Designing a minibinder against a Caulobacteraceae BLUF domain protein

A binder for this site has to cover exposed leucines and a phenylalanine, satisfy the polar backbone of a loop, and live beside a helix where acidic and basic side chains sit together. A charge that attracts one neighbour there can easily repel the next.

The target is a BLUF domain-containing protein from Caulobacteraceae: MLYRVVFVSEMIGGANNTTQSLAEILGASERNNRRDEIGSAMLFHEGEAAQVIEGARADLDRLMSRLWKDPRHHNIRVLDDRPVMQRRMREPARLCALSDRQAADILRGRRLSDLSSAGLEKLLSCEHVRMAA

The starting design is a helical minibinder of 91 residues: SVEKYIGMSEEELKEVLKGMSDKEKFKELMFLLAELQAGKYSDPELFKTFMQVVRGKMILMGQSEKDIEKFMKELRERRKKVKEKQEKEKQ

Modelled complex:
Amino acid sequence: MLYRVVFVSEMIGGANNTTQSLAEILGASERNNRRDEIGSAMLFHEGEAAQVIEGARADLDRLMSRLWKDPRHHNIRVLDDRPVMQRRMREPARLCALSDRQAADILRGRRLSDLSSAGLEKLLSCEHVRMAA
Amino acid sequence: SVEKYIGMSEEELKEVLKGMSDKEKFKELMFLLAELQAGKYSDPELFKTFMQVVRGKMILMGQSEKDIEKFMKELRERRKKVKEKQEKEKQ
């Protein structure tokens, strides 16, 4: 059975630690998620991370367990965890980004953790938000 | 996007990047990585500038040479996978 989990967290540490986290996402997380058939999309904004992950129950539980033990992630809060009939997260580690204009228009001063699970899922499930050049 | 950096010497690029805070450098870095995944840097010249900008930001943010080289390797591998995906989607 396929599950989808939506969660937010706070990223701890200085810029150096956060940059190293991005390297792991591009490398290790992508490889692990591909092996485990986990779909994942994530967005970083103003010290927070929002993610949607999708896969088999045991694989998602293992991933979440690792995240809770990771000292770089803090205050992990699961907003939704439900069975789903169709896969939507088809990439193992898709990184989304918002320009300043997109953040102003979409978030309107709110933090990622202030959005509903449905709002975050929509934001992370849609095609990349077009950037204003 | 790295278009504003095209044609800069290493010295010019260093000066521009020094003018950014570490928070600003990190924010742009996330943006550049998302663009890489979306296939914006398939053009070799644009990718060359992309790599120079990312490396420059990591150096100025105090990353070790070992961590920088590891990250550069991951970027090249990700670009390769993105190009392979784009070729399949043309079919």

The binder's helix 2 lies across target Leu22, Phe44 and the loop around Leu95, while helix 4 follows the target helix bearing Leu26, Glu30 and Arg34. Each round alters the best design so far, the incumbent. All structures and binding changes here are computational predictions, not experimental observations.

1. F31A with F71Y sharply decreases predicted affinity. In the starting binder, Phe31 rests against target Ala97, Leu98 and Ser99, and Phe71 against target Leu22, Ala23 and Leu26. The variant cannot be placed reliably. Alanine removes a ring and tyrosine brings a hydroxyl to a nonpolar patch, so either could be responsible.

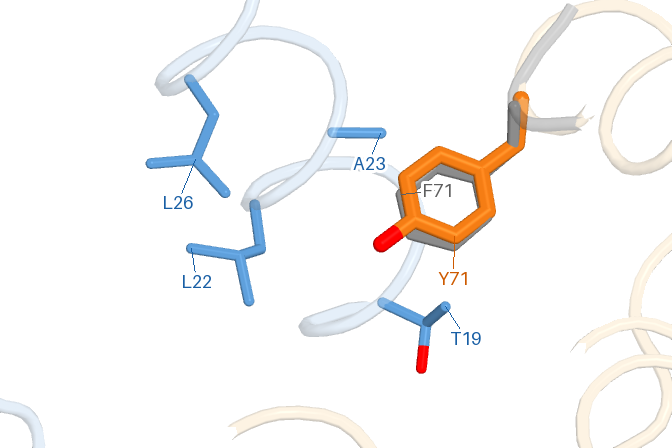
F71Y beside target Thr19, Leu22, Ala23 and Leu26, with the old side chain gray, the new one orange and target residues blue. These views use one predicted model apiece and draw its polar contacts as dashes; some don't hold up in repeat predictions, and the text doesn't count them.

2. M30S leaves predicted binding about the same, and the incumbent stays. Methionine on helix 2 covers target Leu22 and Phe44, whereas serine only grazes Leu22 and Leu95. That hydrophobic contact appears dispensable.

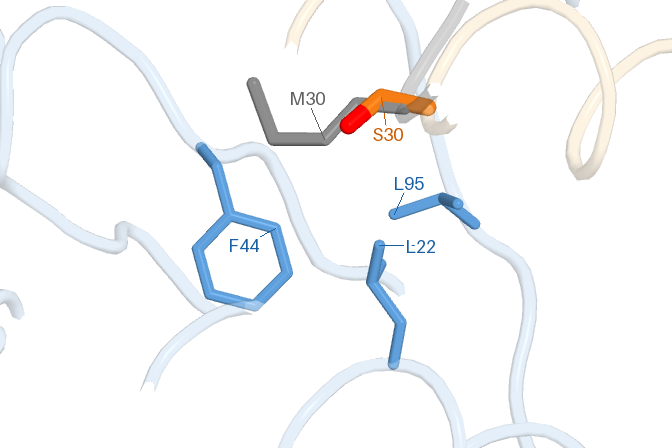
M30S with target Leu22, Phe44 and Leu95.

3. Combining L29A and Q37Y gives a far poorer predicted binder, with no dependable placement. Binder Leu29 hardly reaches target Thr19, but binder Gln37 hydrogen-bonds to the backbone of target Ala93 and Leu95. Losing that amide is the likelier cause, though this round cannot separate the changes.

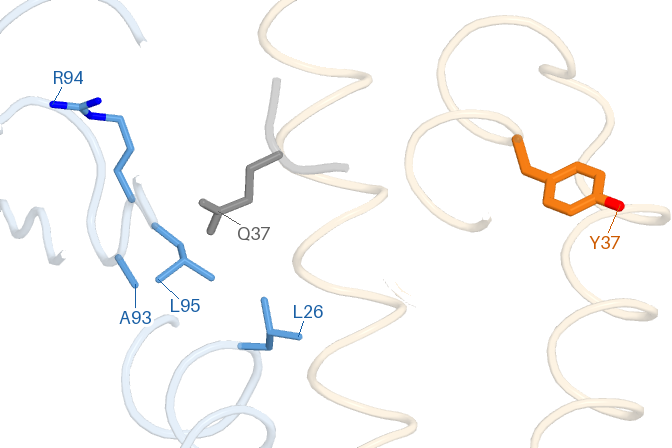
Q37Y laid onto the incumbent's pose, near target Leu26, Ala93, Arg94 and Leu95.

4. Q37F alone ranks far lower, again without a credible bound structure. A phenyl ring cannot replace glutamine's hydrogen bonds to the target loop, which suggests that this spot needs a polar partner of suitable shape.

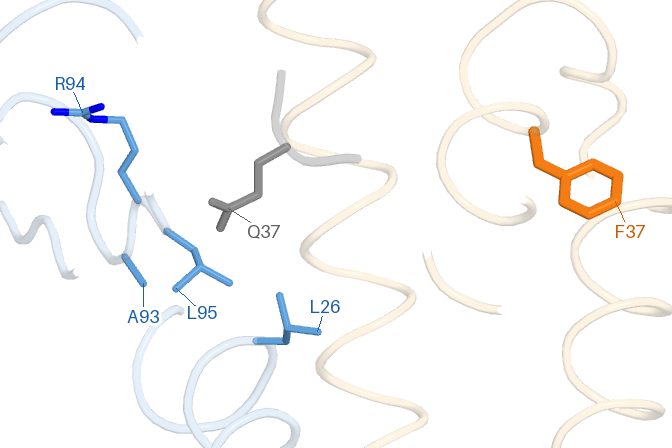
Q37F laid onto the incumbent's pose, near target Leu26, Ala93, Arg94 and Leu95.

5. E35L is predicted to impair binding severely. Glu35 on binder helix 2 has no persistent contact with the target, yet the leucine variant has no well-defined binding position. The contacts do not explain this loss.

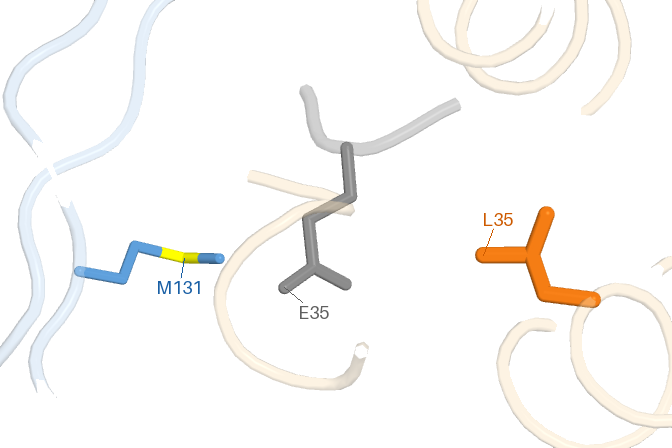
E35L laid onto the incumbent's pose, beside target Met131.

6. With K81Y, predicted affinity increases, giving a new incumbent. The lysine on helix 4 forms a salt bridge with target Glu30 but also sits near the positive Arg34. Tyrosine packs against that arginine instead, and trading repulsion for packing plausibly outweighs the lost bridge.

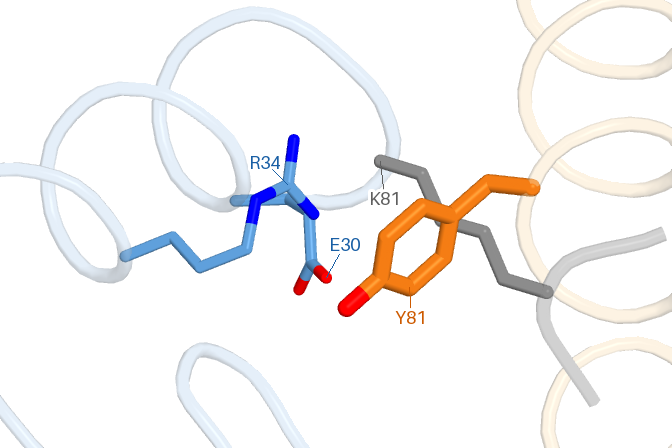
K81Y with target Glu30 and Arg34.

7. K23H, L33W, A34E and M58Q together make the modelled interaction much weaker. In the incumbent, Lys23 pairs with target Glu46, Leu33 nestles among target Leu22, Leu26 and Leu95, Ala34 skims Leu95 and Arg130, and Met58 meets Thr19. No reliable complex emerges, so crowding, a broken salt bridge and misplaced polarity all remain possible causes.

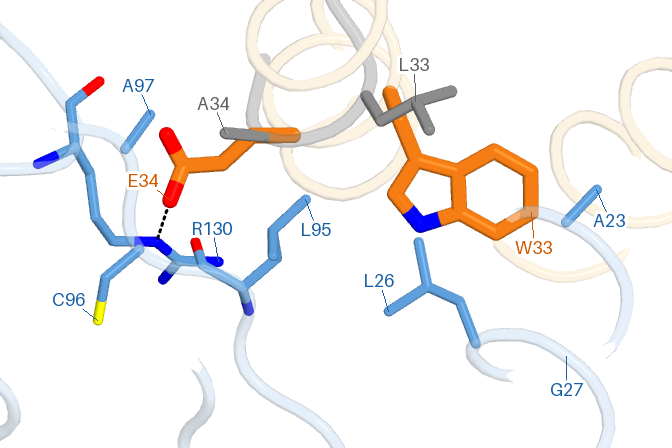
L33W and A34E among target Ala23, Leu26, Leu95, Ala97 and Arg130.

8. F31D ranks lower. The ring's packing against target Ala97, Leu98, Ser99 and Ala132 dwindles to a light touch on Ala97 and Leu98, and binder Tyr81 loses its contact with target Arg34. A short, charged side chain probably covers this loop poorly.

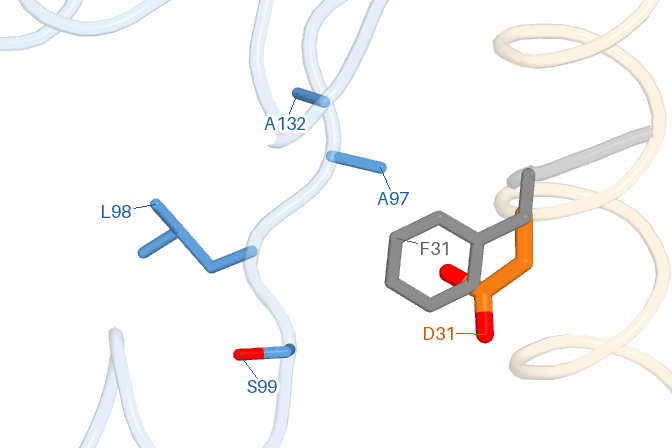
F31D with target Ala97, Leu98, Ser99 and Ala132.

9. E74L makes little difference to predicted affinity and is not kept. Glutamate on helix 4 forms a salt bridge with target Arg31, while leucine lies against target Ala23 and Leu26. The new packing, with gains elsewhere, may roughly repay the lost charge pair.

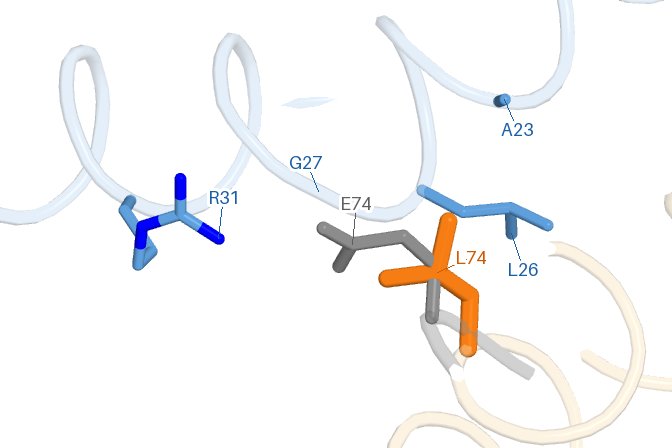
E74L with target Ala23, Leu26, Gly27 and Arg31.

10. R78E yields a better predicted binder and is carried forward. Arginine pairs with target Glu30 but lies close to target Arg34; glutamate gives up the bridge and sits near Glu30, a like charge. Relief from Arg34 may matter more, as may added packing of binder Leu29 on target Leu22 and binder Gln37 on target Arg94 and Leu95.

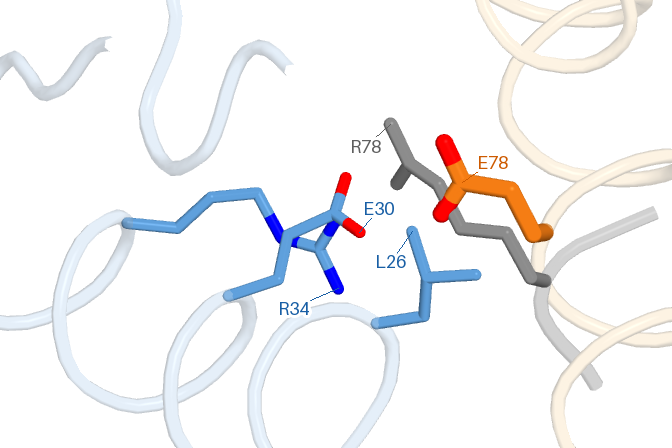
R78E with target Leu26, Glu30 and Arg34.

11. After F26Y, K27Q, Q37M and E74Q, predicted affinity decreases steeply and the binder's placement becomes uncertain. The changes remove the groups that bridge to target Asp100 and Arg31, and add a hydroxyl to the ring facing target Thr18, Leu22 and Phe44. Losing binder Gln37's amide might suffice, judging by round 4, but is not isolated here.

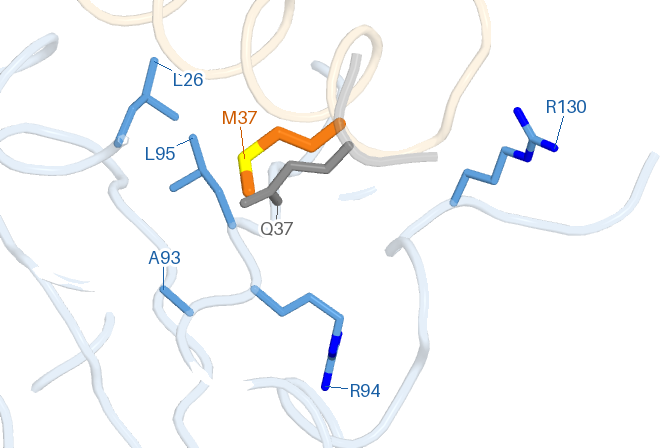
Q37M with target Leu26, Ala93, Arg94, Leu95 and Arg130.

12. E74L, now alongside binder Glu78, ranks about level with the incumbent, which stays. Leucine exchanges the bridge to target Arg31 for contact with Ala23 and still touches Gly27. Packing elsewhere is both gained and lost, consistent with an even trade.

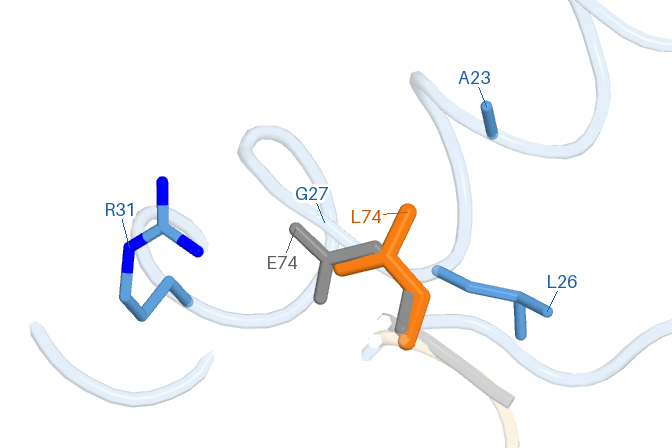
E74L near target Ala23, Leu26, Gly27 and Arg31.

13. F31I, Q63D, F71M and E74L are jointly predicted to improve binding, and all enter the incumbent. Binder Ile31 keeps only Ala97 of the ring's target partners. Asp63, in a binder loop, hydrogen-bonds to target Thr19, where glutamine reached the backbone of Asn16. On helix 4, Met71 covers target Leu22 and Ala23 rather than Ala23 and Leu26, while Leu74 spans target Ala23, Leu26 and Gly27. These neighbours may complement each other, but no single change can take the credit.

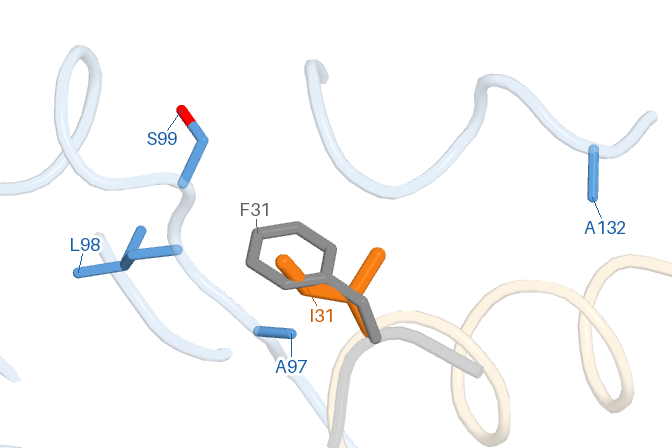
F31I with target Ala97, Leu98, Ser99 and Ala132.

14. L75I leaves the modelled interaction essentially unchanged and is dropped. Both isomers only brush target Leu26, so their branching probably matters little.

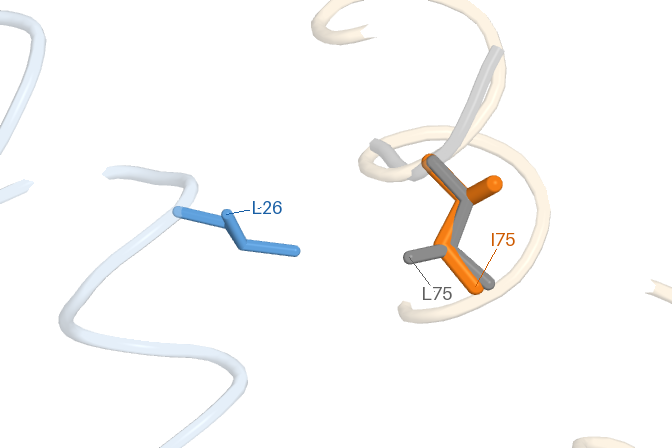
L75I beside target Leu26.

15. F26L with A38F ranks far lower. Binder Leu26 touches target Ala15 and Thr18 but loses the ring's contacts with Asn17, Leu22 and Phe44. Binder Phe38 reaches target Arg130 and Met131, where alanine had no lasting contact. The missing ring at position 26 is a plausible cause, though the added bulk at 38 could also hurt.

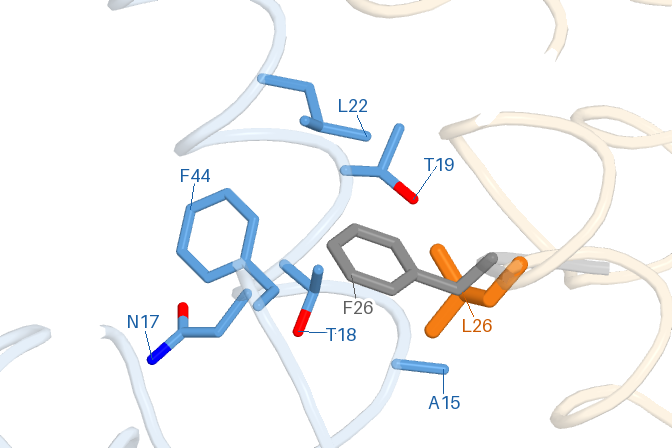
F26L among target Ala15, Asn17, Thr18, Thr19, Leu22 and Phe44.

16. With K57L and E78W the modelled interaction gets stronger, and both are kept. Binder Trp78 hydrogen-bonds to target Glu30, replacing an acid that sat near another acid. Position 57 on helix 3 makes no stable target contact before or after, so tryptophan is the likelier contributor, although it is not tested alone.

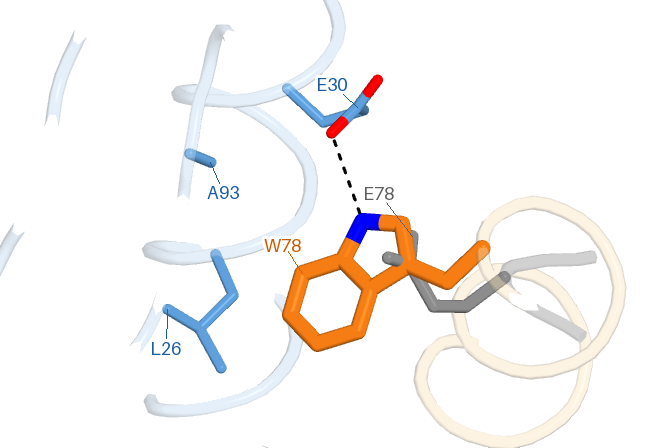
E78W with target Leu26, Glu30 and Ala93.

17. K27R plus L33A holds predicted affinity roughly steady, and the incumbent remains. Arginine preserves the salt bridge to target Asp100, and alanine touches target Leu22 where leucine met Leu95. The binder shifts: its Ala34 and Gln37 pick up packing on Leu95, perhaps in compensation, while its Trp78 loses the bond to Glu30.

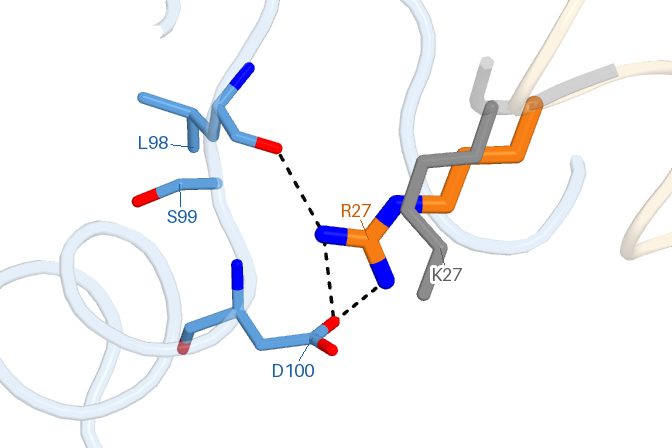
K27R with target Leu98, Ser99 and Asp100.

The best design comes from round 16 and is a far better predicted binder than the start, with a confidently modelled interface. It carries F31I, K57L, Q63D, F71M, E74L, R78W and K81Y: SVEKYIGMSEEELKEVLKGMSDKEKFKELMILLAELQAGKYSDPELFKTFMQVVRGLMILMGDSEKDIEKMMKLLREWRKYVKEKQEKEKQ

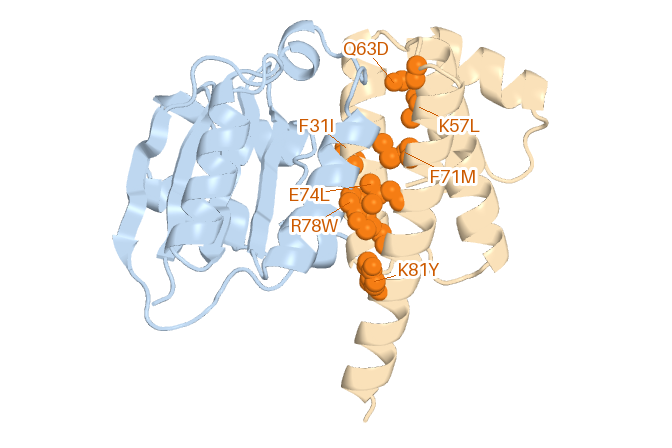
The whole final complex, with the target pale blue, the binder pale orange and side chains that differ from the start as orange spheres.

On binder helix 2, the predictions favor glutamine at 37, bonded to the backbone of target Ala93 and Leu95; every variant replacing it ranks far lower. They also favor a hydrophobic residue at 31 against target Ala97 and, less certainly, phenylalanine at 26 against target Phe44. Positive side chains at binder positions 23 and 27 pair with target Glu46 and Asp100, while positions 30 and 33 can shrink in the settings tried.

On helix 4, the predictions favor uncharged aromatics at 78 and 81, facing target Glu30 and Arg34. Binder Met71 and Leu74 cover the nonpolar stretch of that target helix, and binder Asp63 bonds to target Thr19, though these are supported only as a group with Ile31. The choices to avoid are positive charge near target Arg34, aspartate at binder position 31, an aromatic ring at 37, and leucine in place of binder Glu35, which appears to matter without steadily touching the target.